User: A methionine juts from a helix of my target, a bacterial HPr family phosphocarrier protein. How does this nanobody meet it?

Target: MAAVTIQTGALGIKKKVLVTNARGLHARAAAKVVKLSEQFQCDITVRHGDQSASGKSMLDLLMLAATPGSEIEIEAHGADAVNAVDALAALVTRKFDEE

Starting nanobody: QVQLVESGGGLVQAGGSLRLSCAASGSIFGFYIMGWYRQAPGKQRELVATIDSGGSTSYADSVKGRFTISRDNAKNTVYLQMNSLKPEDTAVYYCRHVQFDDYWIAGYWGQGTQVTVSS

Co-folded model of the target and the binder:
């Protein structure tokens, strides 16, 4: 997780990912997102439709109500942004380690 | 399977008050968070206030001290008391209900109720 600070501007990194686990972004999945997000020194935003949520807020993530089949977008700004987006997208892609 | 009906919107002069209601019906189970969002013309929908099944509340900074969210558990109804209204509070206000457990999540929206604050 060592981020190189060569690119320290306001450049945001975005990645779209499909929620494919059977239960969606429910309480345990949201908790895993928060725990992983807290490892990074960047602003993390998760979007679903016209809703956005901090990746570090359990309340915000639950309010997205991202069910199976939802497309979400992970965006990060800051020193660890690339690592954060990659790690979070991988977590979603491996179905939050639930299956 | 949850229906949300908002009411209480309308036209009010700046400095006035309105109380919004959101009645929830249907299959309500597990933990839940209810709240209010608002959307002004040309702007993104923003969270205004939430209340969870345990009674914990949160507020957007722009409304703290002026708005109060509350819940009547017997009626499954959430209220938003809006005091000291400003023209910038003009928006369609939407009720949101999210219910969940460790393994499941579902979210529902109301149809919205217009709040217009004239100067």
């Amino acid at each position: 997780m060592a981020a190189v600070t060569i690119q320290t501007g306001a450049l945001g990194i975005k990645k779209k990912v499909l929620v494919t686990n059977a239960r969606g972004l429910h309480a345990r999945a949201a908790a895993k997102v928060v725990k992983l997000s807290e490892q990074f020194q960047c602003d993390i935003t998760v979007r679903h439709g016209d809703q956005s949520a901090s990746g570090k807020s359990m309340l915000d993530l639950l309010m997205l109500a991202a069910t199976p089949g939802s497309e979400i977008e992970i965006e990060a700004h800051g020193a660890d942004a690339v690592n954060a987006v990659d790690a979070l997208a991988a977590l979603v892609t491996r179905k939050f380690d639930e299956e | 399977q949850v229906q949300l009906v908002e009411s209480g919107g309308g036209l009010v002069q700046a400095g006035g008050s309105l109380r919004l209601s959101c009645a929830a019906s249907g299959s309500i189970f597990g933990f839940y968070i209810m709240g209010w969002y608002r959307q002004a013309p040309g702007k993104q929908r923003e969270l205004v206030a939430t209340i969870d099944s345990g009674g914990s509340t949160s507020y957007a900074d722009s409304v703290k001290g002026r708005f109060t969210i509350s819940r009547d558990n017997a009626k499954n109804t959430v209220y938003l008391q809006m005091n000291s209204l400003k023209p910038e509070d003009t928006a369609v206000y939407y009720c949101r209900h999210v219910q969940f457990d460790d393994y499941w999540i579902a979210g529902y929206w109301g149809q919205g109720t217009q709040v217009t604050v004239s100067s």

Expert: Numbering each chain sequentially, that is target M63, on a hydrophobic stretch with L59 and L62. Binder I33, Y37, R96 and V98 surround it, while CDR3 also reaches target R23 to R28. Every verdict on binding comes from computation, and the structures too are predicted rather than measured.

User: Is the R96L mutant a better binder than the starting design?

Expert: No, it is predicted to be far poorer. Binder R96, in CDR3, lies against target M63 and hydrogen-bonds to the backbone of M63 and L64. Leucine cannot make those bonds, which may be why no reliable pose emerges.

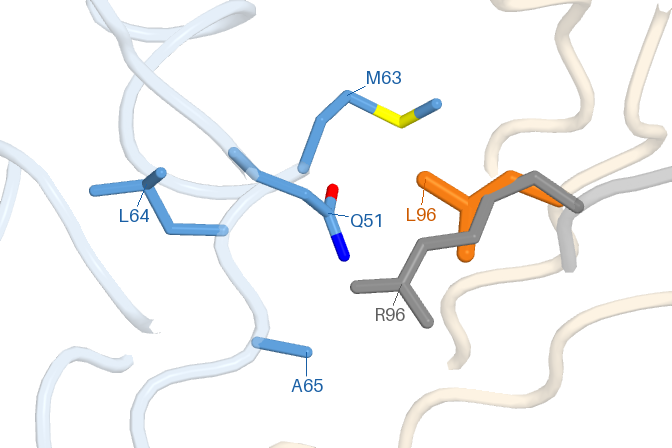
R96L near target Q51, M63, L64 and A65, with the old side chain gray, the new one orange and target residues blue. The close-ups each come from a single predicted structure, whose polar contacts are dashed; the description keeps to bonds found in a majority of the models.

User: How does affinity change with I33E, D102L and G107D?

Expert: Predicted affinity falls steeply, with no dependable pose. In CDR1, I33E puts a charge where isoleucine nestles against target L59, L62 and M63, a plausible cost. In CDR3, D102 had contacted target H26 and R28, and G107 had grazed A65, so blame cannot be assigned.

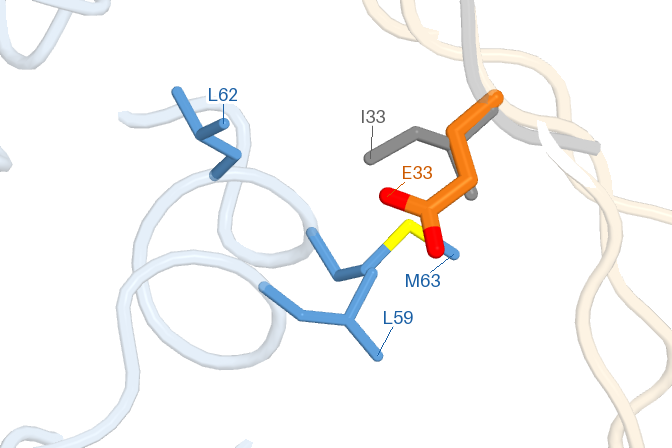
I33E beside target L59, L62 and M63, with the mutant laid onto the earlier pose.

User: Does binding get worse or better with I105Y?

Expert: Worse, the prediction says. Binder I105, in CDR3, fits among target L25, H26, L62 and A65. Tyrosine may be too bulky there, though its placement is uncertain.

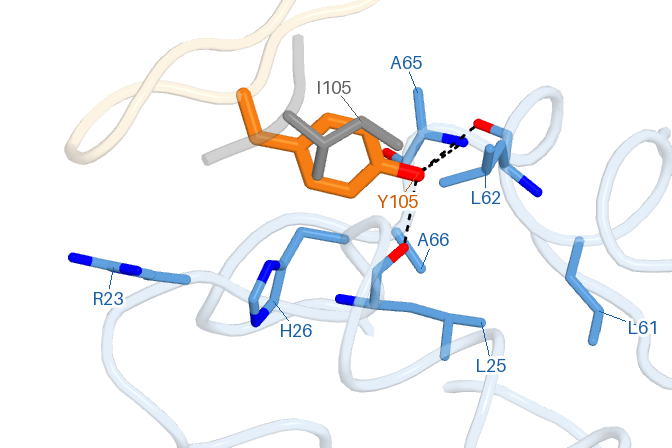
I105Y near target L25, H26, L62 and A65.

User: Are I33L, D101N and D102A likely to hurt the interaction?

Expert: Yes, they are expected to hurt it. Leucine keeps position 33 hydrophobic but changes its shape, while CDR3 loses two negative charges near target R28. Binder D101 and D102 had hydrogen-bonded through their backbones to target A27 and H26. Without a trustworthy pose, the cause stays open.

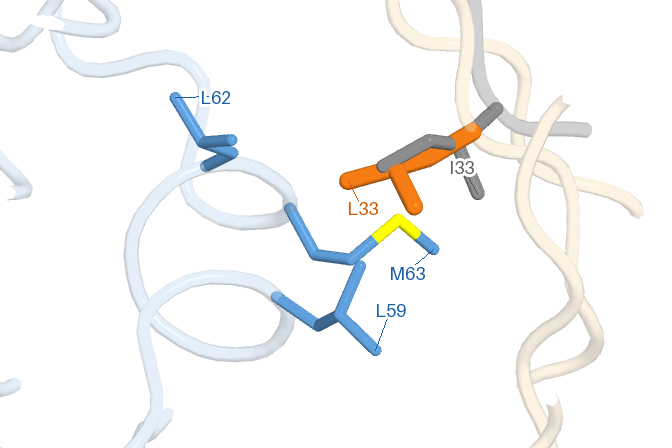
I33L beside target L59, L62 and M63.

User: Say we engineer in D52L, W104G and I105P. Gain, loss or no real change?

Expert: A large predicted gain, and this mutant becomes the current lead. In CDR2, D52 had no steady partner, whereas leucine meets target L59, a natural hydrophobic match. P105 trades the isoleucine's niche for target A65, A66 and T67, and G104 sheds a bulky ring that hardly contributed contact.

Elsewhere, binder L47 reaches target D60, T50 reaches M63, and F100 moves from A27 to H26. Binder D102 leaves target H26 and R28 for a salt bridge with R23. No single mutation can claim the credit.

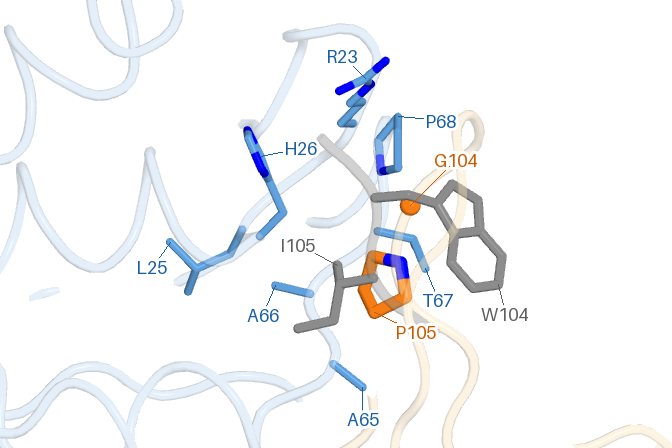
I105P and W104G near target R23, H26 and A65 to P68.

User: Do M34V, D102E and P105N help or hurt?

Expert: They hurt badly in the prediction, leaving no credible pose. Glutamate lengthens the side chain paired with target R23, and asparagine replaces the proline ring against A65 to T67. Either could matter, as could the CDR1 change, although binder M34 only brushes target M63.

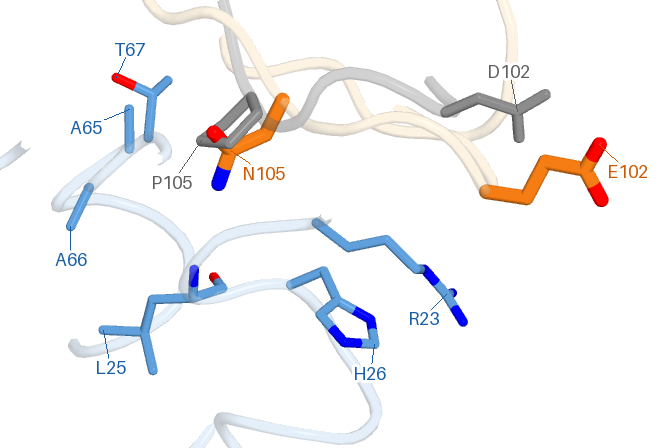
P105N and D102E near target R23 and A65 to T67.

User: Is the mutant with G35D, L52N and D101N better than the current lead?

Expert: No, it is modelled as much poorer and cannot be placed reliably. G35D adds a charge in CDR1 beside target M63, and L52N puts a polar group by L59, both plausibly unwelcome on this greasy surface. Binder D101 had only skimmed target R23.

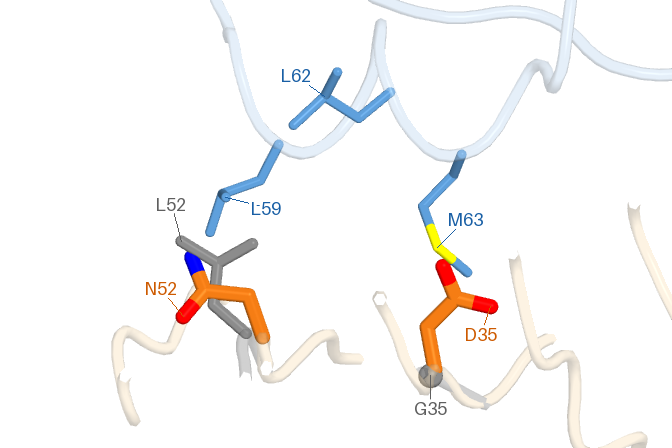
L52N and G35D near target L59, L62 and M63, with the mutant laid onto the earlier pose.

User: What do T57D, S58L and P105T do to affinity?

Expert: Predicted affinity drops sharply. In CDR2, S58 rests against target L59 and T57 grazes it, so these mutations bring bulk and charge to that area. The proline against target A65 to T67 also goes. No firm pose separates the effects.

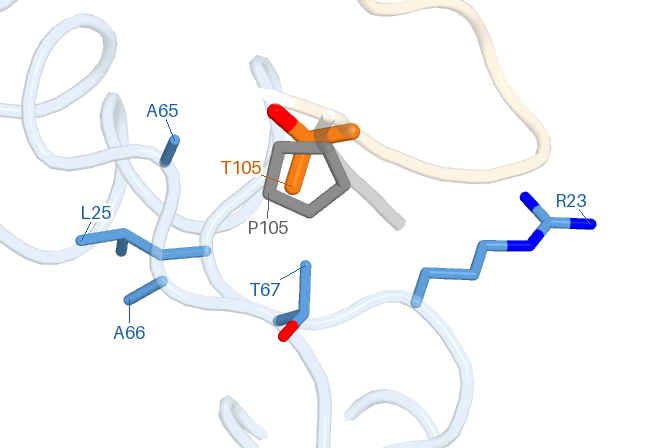
P105T near target R23 and A65 to T67.

User: Worse or better with S58K alone?

Expert: Much worse, by prediction. A long, charged lysine may fit poorly where the small serine meets target L59, even with acidic D60 nearby. The pose is too uncertain to confirm that.

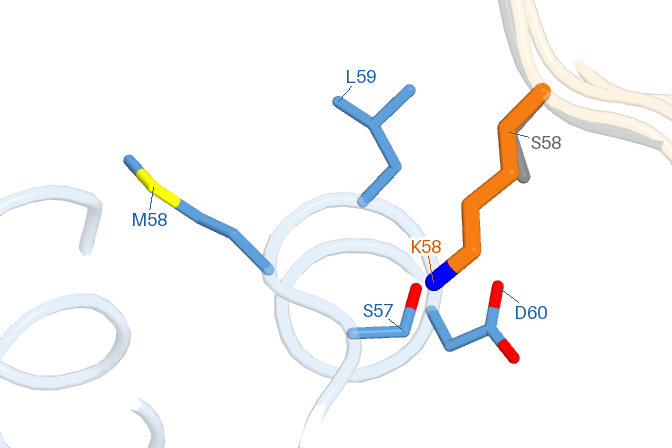
S58K near target S57 to D60, with the mutant laid onto the earlier pose.

User: Would S58P, R96F and D102N harm the interaction?

Expert: Yes, severe harm is expected, and no convincing pose appears. Phenylalanine cannot reproduce the arginine's hydrogen bond to the target M63 backbone, and asparagine lacks the charge that pairs with R23. Proline may also strain CDR2 beside target L59.

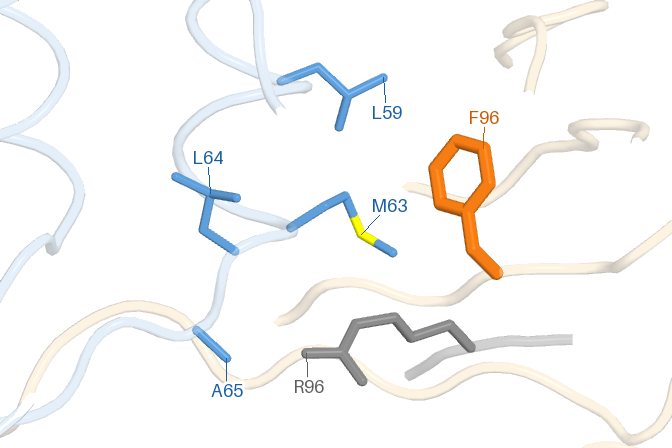
R96F near target L59, M63, L64 and A65.

User: Suppose we introduce S56M. Gain, loss or neither?

Expert: A predicted gain, making this the current lead. Serine at this CDR2 position scarcely reaches target L59, while the longer, nonpolar methionine settles against it. That extra hydrophobic cover probably explains the improvement.

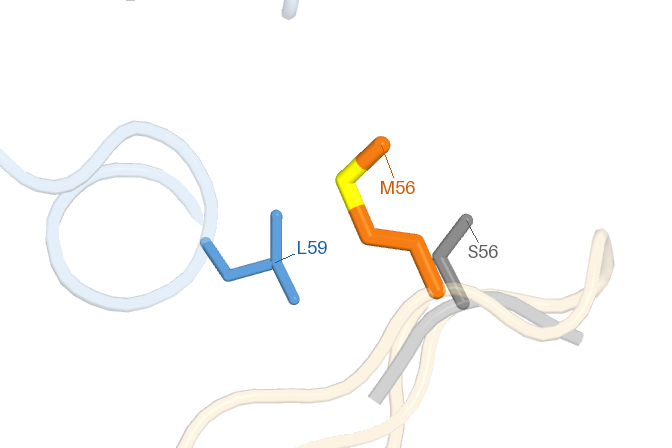
S56M beside target L59.

User: Does F100L help or hurt?

Expert: It hurts greatly in the model. The CDR3 phenylalanine spans target H26 and L62, but leucine keeps only L62. Binder F31 also loses target L62, and the D102 salt bridge to R23 disappears. Although binder R96 gains a bond to the target L64 backbone, the ring seems needed to brace this region.

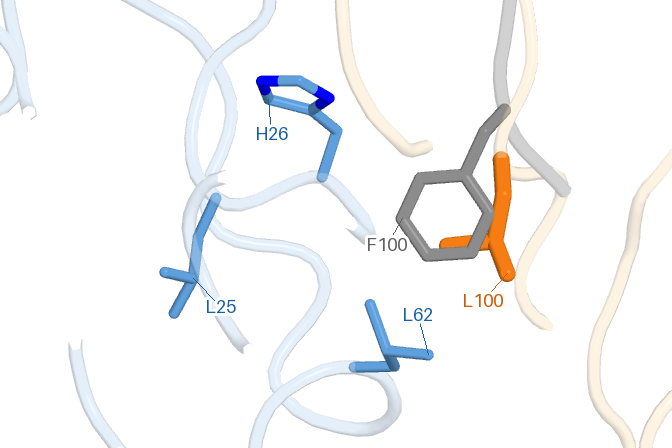
F100L near target L25, H26 and L62.

User: Do I33M, S58N and P105A make a better binder?

Expert: No, a far poorer one is predicted. The nanobody leaves its site, with M33 now against target F40 and N83, N58 grazing A79, V82 and N83, and A105 on L36. These contacts belong to a different pose and do not reveal which mutation unsettles the old one.

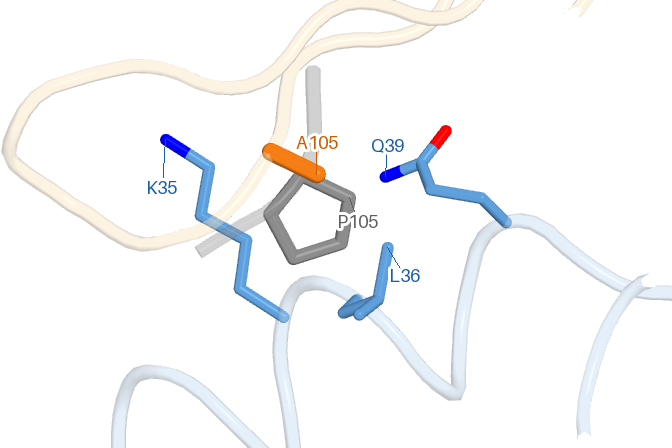
P105A near target K35, L36 and Q39, with the old binder laid onto the new pose.

User: How does affinity respond to M34T, T50P and D101T?

Expert: Predicted affinity rises, and this mutant is now the current lead. In CDR2, P50 meets target L59 and M63 as threonine did, but without a hydroxyl, which may suit them. T34 and T101 remain marginal contacts. Binder R96 gains a bond to the target L64 backbone, while S58 loses L59. The contacts do not clearly explain the gain.

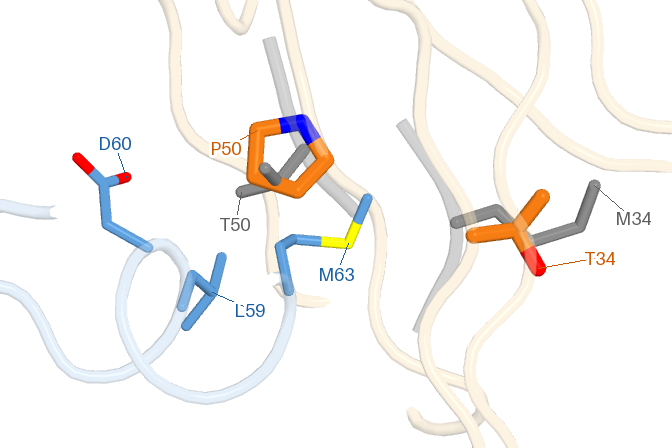
T50P and M34T near target L59, D60 and M63.

User: Is binding worse or better with F31Y?

Expert: Most likely neither, as modelled, so the current lead stays. In CDR1, phenylalanine lies against target A27 and L62. Tyrosine keeps A27 and hydrogen-bonds to its backbone but gives up L62, apparently an even trade.

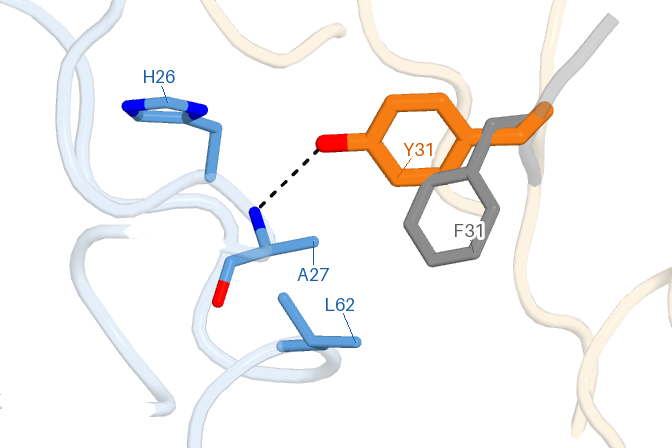
F31Y near target H26, A27 and L62.

User: Are P50T, G104W and P105I likely to damage the interaction?

Expert: Yes, heavy damage is predicted. Restoring these starting residues shifts the pose. Binder I105 returns to its old niche and D102 to target H26 and R28, while W104 merely brushes H26. Binder T50 retains just a faint touch on target M63, F31 loses A27 and L62, and L47 loses D60. Together, the two prolines and the glycine seem to support the preferred seating.

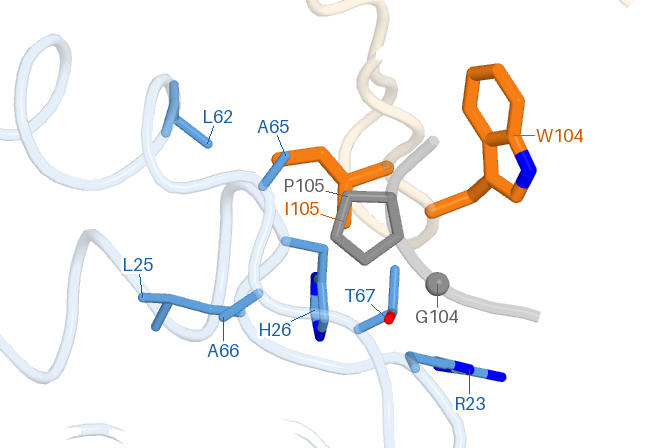
P105I and G104W near target L25, H26, L62 and A65.

User: Say we add L52N, D102E and P105A. Gain, loss or no real change?

Expert: A large predicted loss. Binder N52 still meets target L59, but E102 forms no salt bridge with R23 despite its charge, and A105 keeps only A65. Binder M56 also loses target L59. New hydrogen bonds from binder S58 and R96 to target D60 and Q51 apparently fail to compensate.

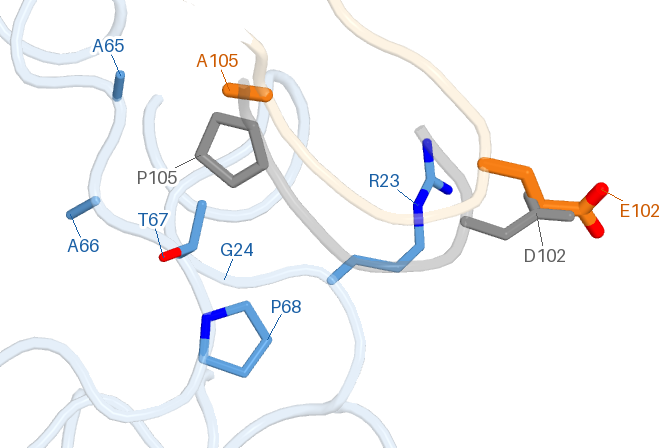
P105A and D102E near target R23 and A65 to P68.

User: Which design comes out best overall?

Expert: The one carrying M34T, T50P, D52L, S56M, D101T, W104G and I105P. Its modelled interface is confident, and it is predicted to bind far better than the start.

Its sequence: QVQLVESGGGLVQAGGSLRLSCAASGSIFGFYITGWYRQAPGKQRELVAPILSGGMTSYADSVKGRFTISRDNAKNTVYLQMNSLKPEDTAVYYCRHVQFTDYGPAGYWGQGTQVTVSS

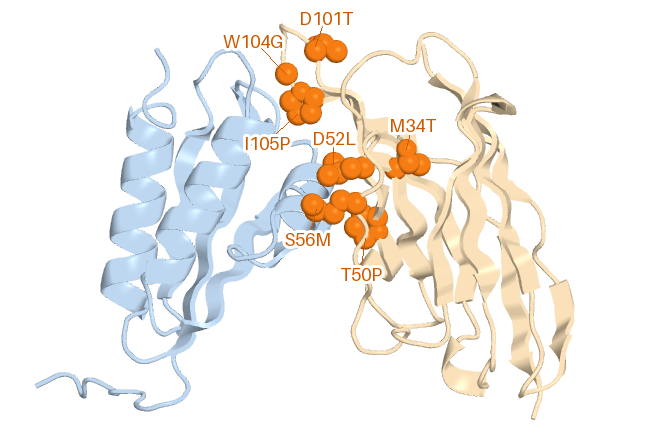
The final complex, with the target pale blue, the binder pale orange and side chains that differ from the start as orange spheres.

User: What does this target want from a binder?

Expert: The predictions favor nonpolar cover over target L59, L62 and M63, supplied by binder I33, Y37, L47, P50, L52, M56 and V98. They also favor R96 bonding to the target backbone at M63 and L64, and the F100 ring spanning H26 and L62. Position 31 accepts phenylalanine or tyrosine.

Binder D102 paired with target R23, and G104 followed by P105 against A65 to T67, also belong to the preferred arrangement, though their evidence comes from combined mutations.

The single mutants argue against leucine at binder 96 or 100, lysine at 58 and tyrosine at 105. Less certainly, the predictions discourage new charges against the hydrophobic patch and any replacement of D102 or P105.